The target is a probable chemoreceptor glutamine deamidase, CheD, from Campylobacterales. The site spans strand residues Phe11 to Thr14, Glu19 and Ile40, a loop from Ala15 to His18, and a helical patch of Ala72, Phe74, Thr75 and Ala76, followed by Gly77. Our binder is a 126-residue nanobody, numbered sequentially along its chain. All structures and outcomes here are computed, with no experimental check.

Target sequence: MKQKIIYSEQFYVTADPHEEIVTVLGSCVAVCLWDTKNKICGMNHYLLPLWNGNGLQSLKFGNISTEKMIQAMFTAGASKRHTVAKIFGGALININEEFSVGPRNVQIAKDVLQEYKIPIISQDTGGPSGRKVYFSNEDGSAYIKYSKNS

Starting nanobody: EVQLLESGGGLVQAGDSLRLSCAASGRTSSILAMGWFRQAPGKEREFVAAIFWNTGFTYYADSVKGRFTISRDNAKNTVYLQMNSLKPEDTAIYYCAAAVSLSSQDLNEQEEYNYWGQGTQVTVSS

Co-folded model of the target and the binder:
């Protein structure tokens, strides 16, 4: 299994069945997309929930990153009917959940996926711990390692 | 492990047409897109055209729109570049490229491509 490591402000799409995409998350979120029919997958990693129209569009924003990854998936030939999503990350970095960016990052992923009618089939979000996520294009499975220091 | 072999280059006169081919071999099932780039003497390599393998969606540099057509034959694992109304400015080494992954939707960036052919010379005389 070949690993592709992605970092914040990146996404990656592959049709290689022997590839898994790996990222490390704190309050950031990764959306994983899997086309169960054509075996195309993607993962992003974004830091902030919503681009509000000010400044440059950037993949650091959840709405921009998730939308561009979805468009890349479909342009590459992923089936709209068979593409499903998983959401990971969004840890609570601050002591007050109301001001934490983690929950807002999770919500923007849900909003964009709903707009594109992509069902969310699992999620592992929130909580006090960071995550290392391994997402496999072999079967669309995800493996999560929690960190103690996040 | 994708190998790319270009063919069809040559010497032609301005106004002529020429068709380039690029045959892919190896792990071709992972190809998501293929493209053509060119490099004239003393210049940087520049984008010409690209095609998404599964959807057939195409993308062209402004300088070649309306004159060049990219197409594919999935059964032969081959992409073509039909070049019409050739100009001396089209003189370059033409490179075929394959992307097996995407980190953007813009196939005009050479960094999006994982595998490259050796190139084929196209020379257009005035």
């Amino acid at each position: 299994m070949k690993q592709k490591i992605i970092y914040s402000e990146q996404f990656y799409v592959t049709a290689d069945p022997h590839e898994e995409i790996v990222t490390v998350l704190g309050s950031c979120v990764a959306v994983c997309l899997w086309d169960t029919k054509n075996k195309i997958c993607g993962m992003n990693h974004y830091l902030l929930p919503l681009w509000n129209g000010n400044g440059l569009q950037s993949l650091k924003f959840g709405n921009i990153s998730t939308e561009k990854m979805i468009q890349a998936m479909f342009t590459a030939g992923a089936s709209k009917r068979h593409t499903v999503a998983k959401i990971f990350g969004g840890a609570l970095i601050n002591i007050n959940e109301e001001f934490s960016v983690g929950p807002r990052n999770v919500q923007i992923a849900k909003d964009v996926l709903q707009e594109y009618k992509i069902p969310i089939i699992s999620q592992d979000t929130g909580g006090p711990s960071g995550r290392k996520v391994y997402f496999s294009n072999e079967d669309g499975s995800a493996y999560i390692k929690y960190s103690k220091n996040s | 492990e994708v190998q790319l072999l270009e063919s069809g280059g040559g010497l032609v006169q301005a106004g002529d047409s020429l068709r380039l081919s690029c045959a892919a071999s190896g792990r071709t099932s992972s190809i998501l897109a293929m493209g053509w780039f060119r490099q004239a003497p003393g210049k940087e390599r520049e984008f010409v055209a690209a095609i998404f393998w599964n959807t057939g969606f195409t993308y062209y540099a402004d300088s070649v729109k309306g004159r060049f057509t990219i197409s594919r034959d999935n059964a032969k694992n081959t992409v073509y570049l039909q070049m019409n109304s050739l100009k001396p400015e089209d003189t370059a080494i033409y490179y075929c490229a394959a992307a097996v992954s995407l980190s953007s939707q813009d196939l005009n960036e050479q960094e999006e491509y994982n595998y490259w052919g050796q190139g084929t010379q196209v020379t257009v005389s005035s």

In the starting model, the nanobody's CDR1 lies by the target's loop, CDR2 sits against the helix, and CDR3 touches both strand and helix.

The first variant, p.Gln105Thr in CDR3, is predicted to bind better than the starting design. Both side chains rest against the target's Ala72, so the contacts don't explain the gain, though the shorter threonine may have less flexibility to lose on binding. Thr105 is carried forward.

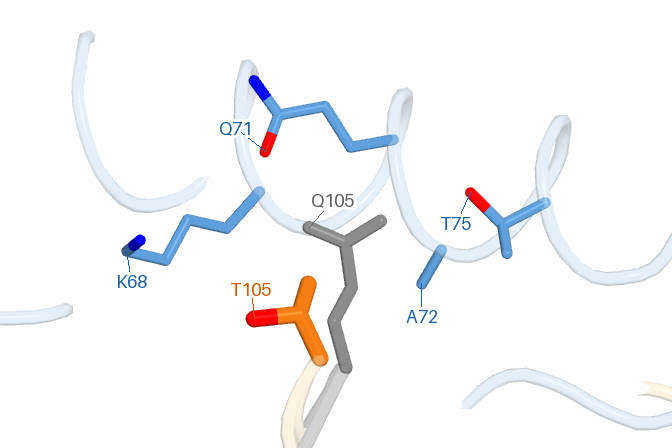
p.Gln105Thr near the target's Ala72 and Thr75, with the old side chain gray, the new one orange and target residues blue. Dashes in these pictures mark polar contacts in a single prediction; the text follows the consensus of the predictions, so the two can differ.

If p.Thr55Gly is engineered into CDR2, the target is expected to find the nanobody a far looser partner. Thr55 hydrogen-bonds to the backbone of the target's Thr75, which glycine only grazes. The binder's Asn54 also loses its bond to the backbone of the target's Ala76. A hydrogen bond gained between binder Ser101 and target Tyr12 apparently cannot compensate.

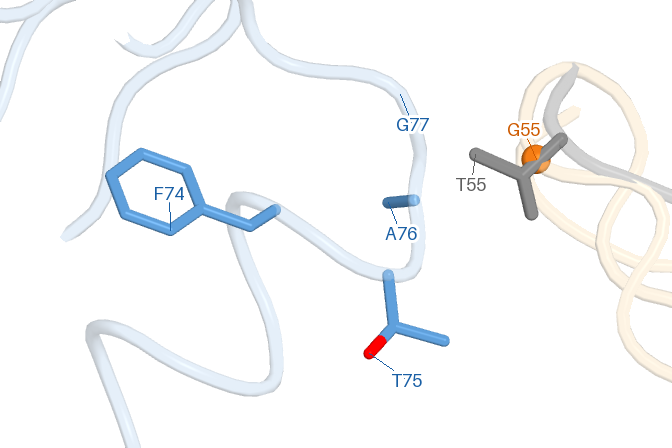
p.Thr55Gly beside the target's Thr75 and Ala76.

Set p.Leu102Phe in CDR3 against the best design so far, and the predicted advantage goes to the variant. Position 102 keeps its backbone-to-backbone hydrogen bond with the target's Val13, while the ring adds contacts with Val13, Ala72 and Ala76, plausibly filling a hydrophobic space between strand and helix. Elsewhere, binder Leu32 reaches target Ile40, binder Phe52 meets target Ala76, and binder Val100 makes a backbone bond with target Ala15. Phe102 stays.

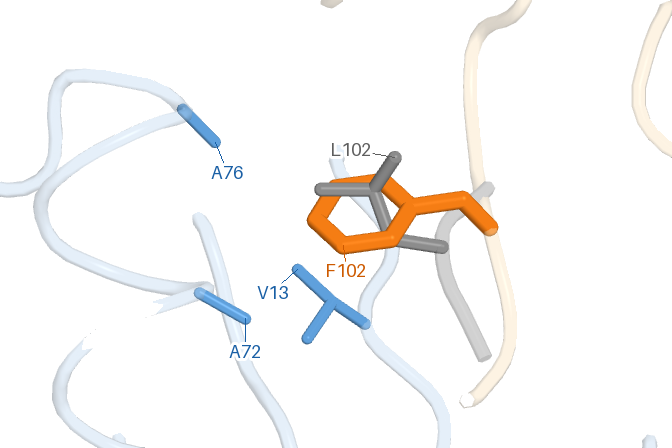
p.Leu102Phe with the target's Val13, Ala72 and Ala76.

Relative to this new best design, p.Ser103Thr makes the nanobody a roughly equivalent binder in the model. Serine skims the target's Phe11 and Tyr12, and threonine, with its extra methyl, settles against Tyr12. That contact seems worth little, and Ser103 remains.

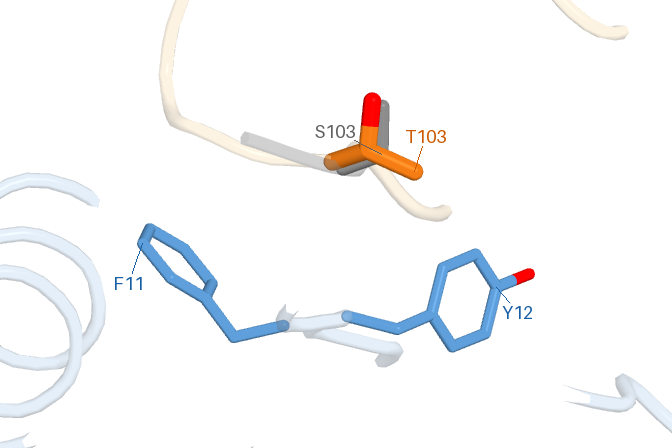
p.Ser103Thr next to the target's Phe11 and Tyr12.

Versus the best design so far, p.Thr55Ser is predicted to bind worse. Serine preserves the hydrogen bond to the backbone of the target's Thr75 but no longer nestles against that residue, and the bond from binder Asn54 to target Ala76 disappears again. Taken with the glycine variant, this suggests that threonine's hydroxyl and methyl both help seat CDR2.

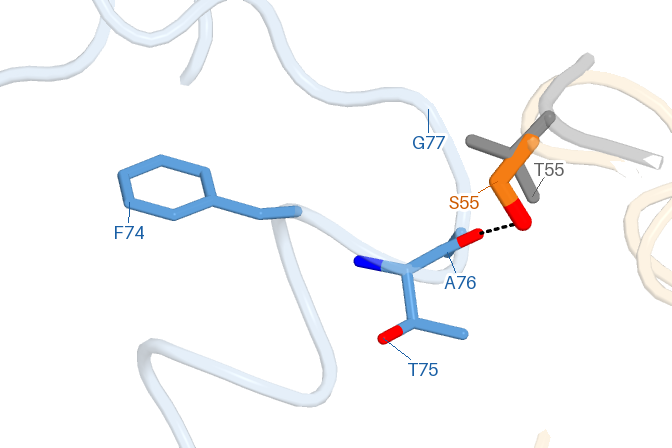
p.Thr55Ser alongside the target's Thr75 and Ala76.

With p.Ser104Gln in CDR3, the target should find the nanobody an essentially unchanged partner, according to the prediction. Serine has no lasting contact, whereas the longer glutamine reaches the target's Phe11 and Leu59. Ordering a flexible side chain may cost about what those contacts return. Ser104 is retained.

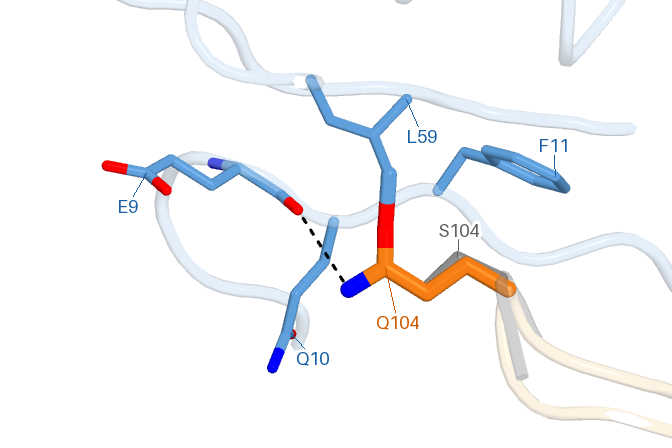
p.Ser104Gln with the target's Phe11 and Leu59.

For computed binding, p.Ser30Val versus the best design so far is about a tie. Either residue at this CDR1 position only brushes the target's Ala15 and Pro17, so the more hydrophobic valine probably has little surface to bury. The design keeps Ser30.

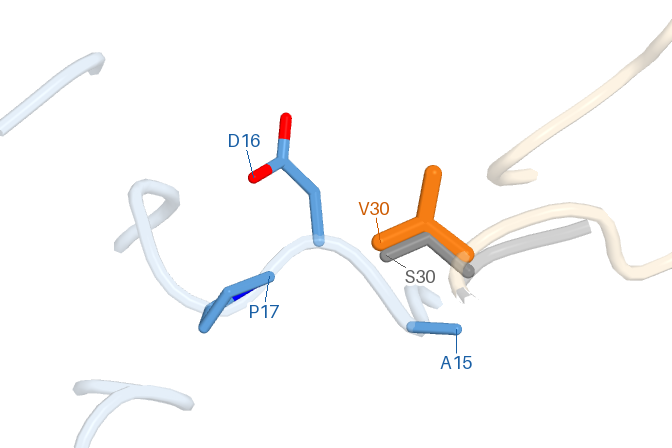
p.Ser30Val by the target's Ala15 and Pro17.

Also in CDR1, p.Leu32Phe makes the nanobody a far poorer predicted binder. Leucine fits against the target's Thr14, Ala15 and Ile40. With phenylalanine, the model cannot place the nanobody reliably, so the new contacts are unknown. The ring may be too bulky, but that is a guess.

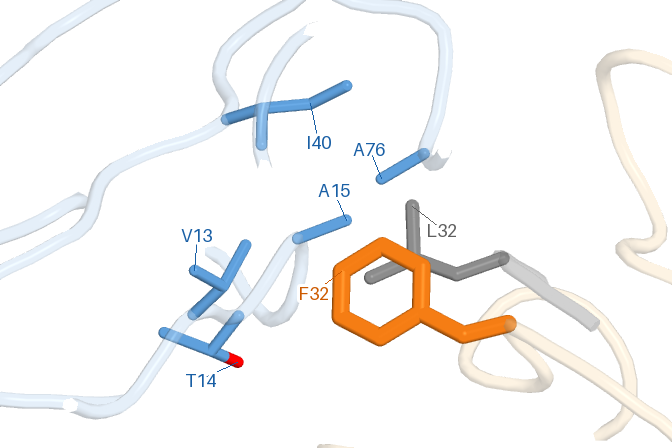
p.Leu32Phe near the target's Thr14, Ala15 and Ile40.

Compared with the best design so far, p.Phe102Val is expected to bind far worse. Valine keeps the backbone bond and close contact with the target's Val13 but no longer reaches Ala72 or Ala76. Binder Leu32 trades target Ile40 for Ala76, and binder Val100 loses its bond to target Ala15. As with the original leucine, the side chain seems too small to bridge strand and helix.

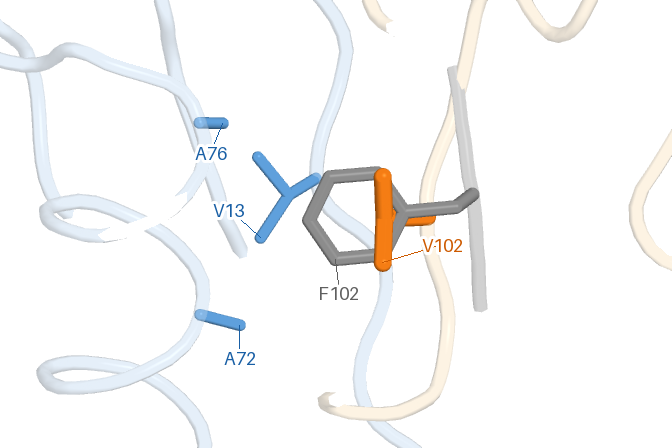
p.Phe102Val among the target's Val13, Ala72 and Ala76.

If p.Ser104Glu is introduced, the target is predicted to find the nanobody much the same partner. Where serine makes no regular contact, glutamate touches the target's Phe11 and Leu59 and forms a backbone-to-backbone hydrogen bond with Phe11. The contacts don't explain why this brings no gain, but it echoes the glutamine result, and Ser104 stays.

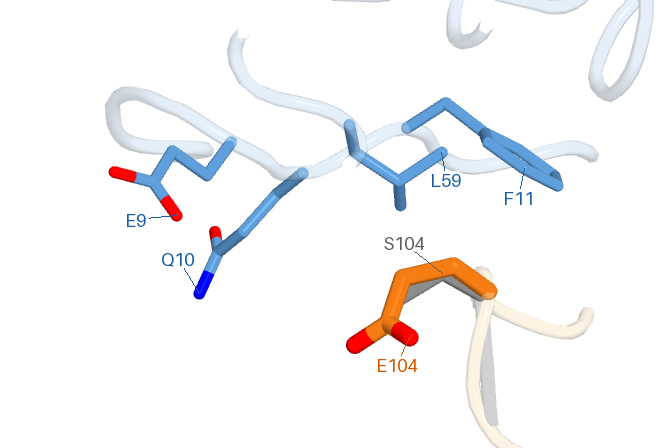
p.Ser104Glu beside the target's Phe11 and Leu59.

Between p.Leu32Ile and the best design so far, a large predicted advantage goes to the existing design. Isoleucine still touches the target's Ala15 but loses leucine's contacts with Thr14 and Ile40. The two residues are isomers, so shape probably matters here: isoleucine branches closer to the backbone and spreads its bulk differently.

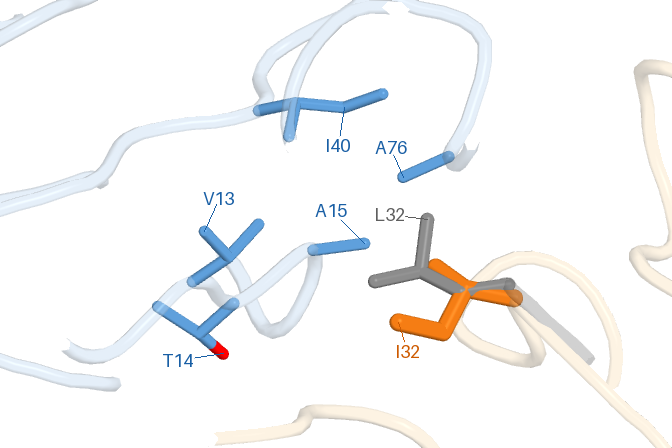
p.Leu32Ile with the target's Thr14, Ala15 and Ile40.

Relative to the best design so far, p.Ser101Asn in CDR3 gives an about equivalent binder in the model. Both residues hydrogen-bond to the target's Tyr12 and lie against Tyr12 and Thr14. Asparagine adds a bond to the target's Glu19, which may merely replace bonds to water. Ser101 is kept.

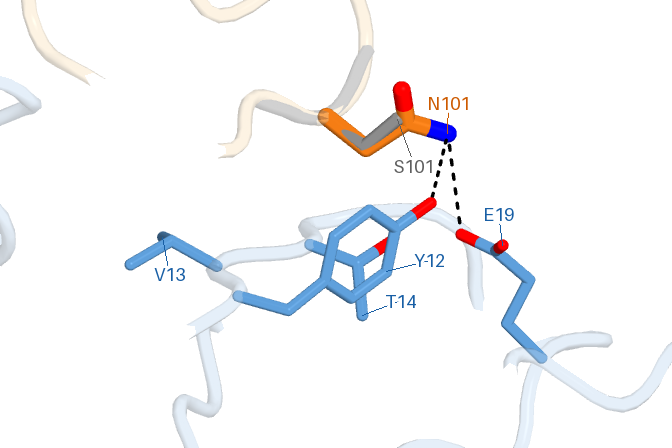
p.Ser101Asn near the target's Tyr12, Thr14 and Glu19.

Versus the best design so far, p.Glu109Leu in CDR3 is predicted to bind better. Neither residue makes sustained contact with the target, so the contacts offer no explanation. Removing a negative charge or altering the loop's preferred shape might contribute. Leu109 is carried forward.

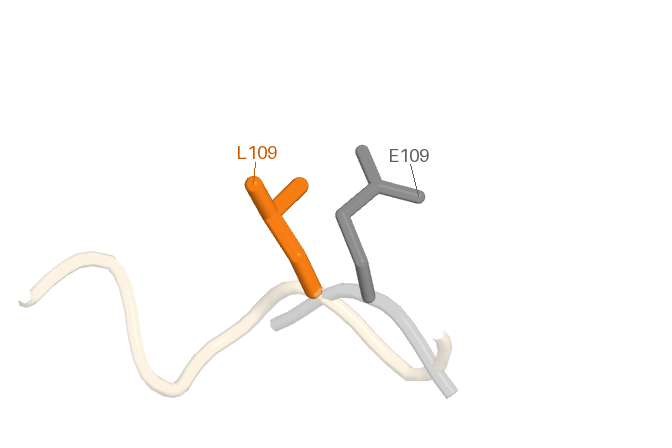
p.Glu109Leu, with no target residue close enough to be drawn.

If p.Phe52Pro is built into CDR2, the target is expected to find the nanobody a looser partner. Phenylalanine covers the target's Thr75 and Ala76, while proline touches only Thr75. Binder Leu32, Phe102 and Thr105 pick up target Ala76, Thr75 and Lys68, respectively. However, Leu32 leaves target Ala15 and Ile40, and binder Ser30 loses its hydrogen bond to the Ala15 backbone. The nanobody appears to shift toward the helix at CDR1's expense.

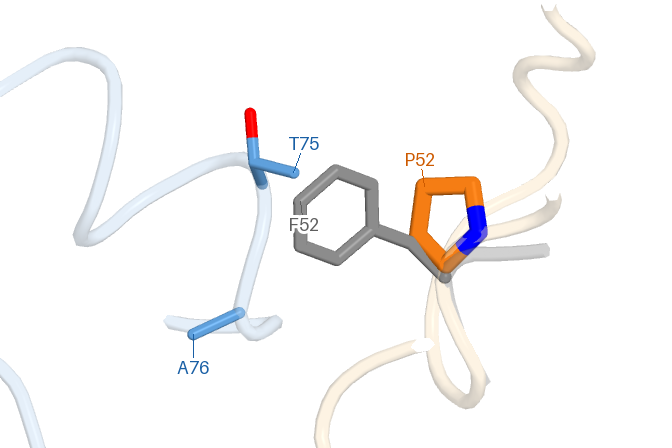
p.Phe52Pro beside the target's Thr75 and Ala76.

For p.Ser29Phe in CDR1 versus the best design so far, predicted binding favors the existing design. Serine makes no persistent contact, and the new ring leans on the target's Pro17. But the salt bridge between binder Arg27 and target Asp16 is lost, which likely outweighs the added contact.

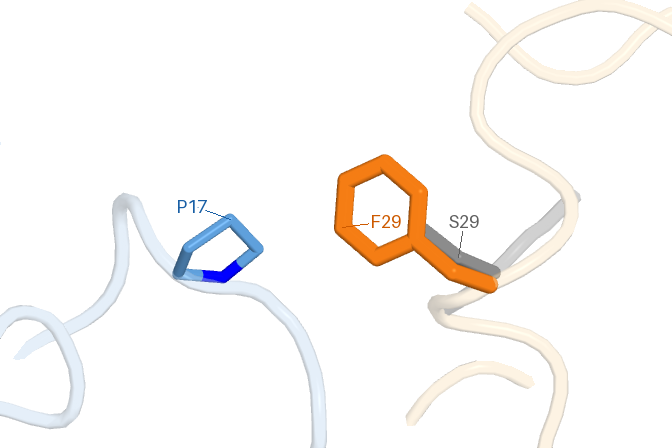
p.Ser29Phe by the target's Pro17.

Relative to the best design so far, p.Phe57Gly in CDR2 makes the nanobody a poorer predicted binder. The ring rests on the target's Thr75, whereas glycine has no stable contact. Binder Phe52 also slips off target Ala76, which binder Leu32 now touches. Less cover for the helix and a more flexible backbone could both be responsible.

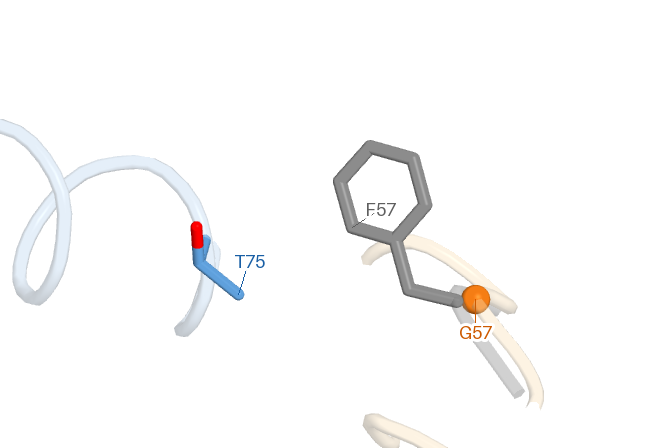
p.Phe57Gly near the target's Thr75.

The best design overall is p.Leu102Phe/p.Gln105Thr/p.Glu109Leu. It is predicted to bind far better than the starting nanobody, with a confidently modelled interface.

Final nanobody: EVQLLESGGGLVQAGDSLRLSCAASGRTSSILAMGWFRQAPGKEREFVAAIFWNTGFTYYADSVKGRFTISRDNAKNTVYLQMNSLKPEDTAIYYCAAAVSFSSTDLNLQEEYNYWGQGTQVTVSS

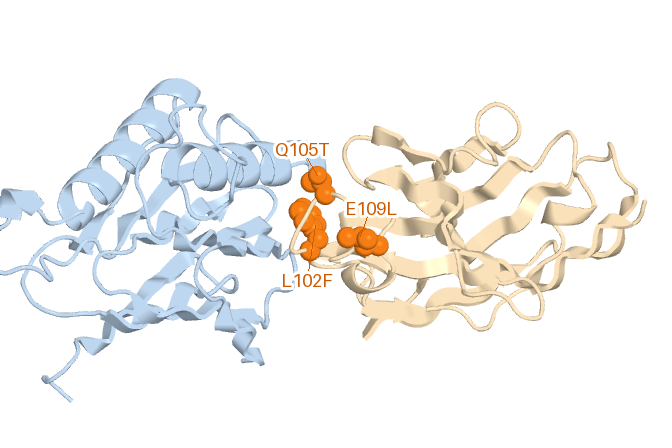
The final complex, with the target pale blue, the nanobody pale orange and the mutated side chains as orange spheres.

For this target, the predictions favor well-fitted hydrophobic side chains supported by hydrogen bonds to the target's backbone. Binder position 102 wants a large ring spanning target Val13, Ala72 and Ala76, and position 32 wants leucine against Thr14, Ala15 and Ile40. Around the target's Thr75 and Ala76, the favored binder residues are phenylalanine at 52 and 57 and threonine at 55, with Asn54 bonding to the backbone. Threonine at binder position 105 and leucine at 109 also help, for less clear reasons.

The models argue against shrinking binder residues 52, 55, 57 or 102, reshaping Leu32, or adding bulk at 29 that costs the Arg27 salt bridge to target Asp16. Binder positions 30, 101, 103 and 104 tolerate the mutations tried, but extra contacts, where they appear, bring no clear gain in predicted binding.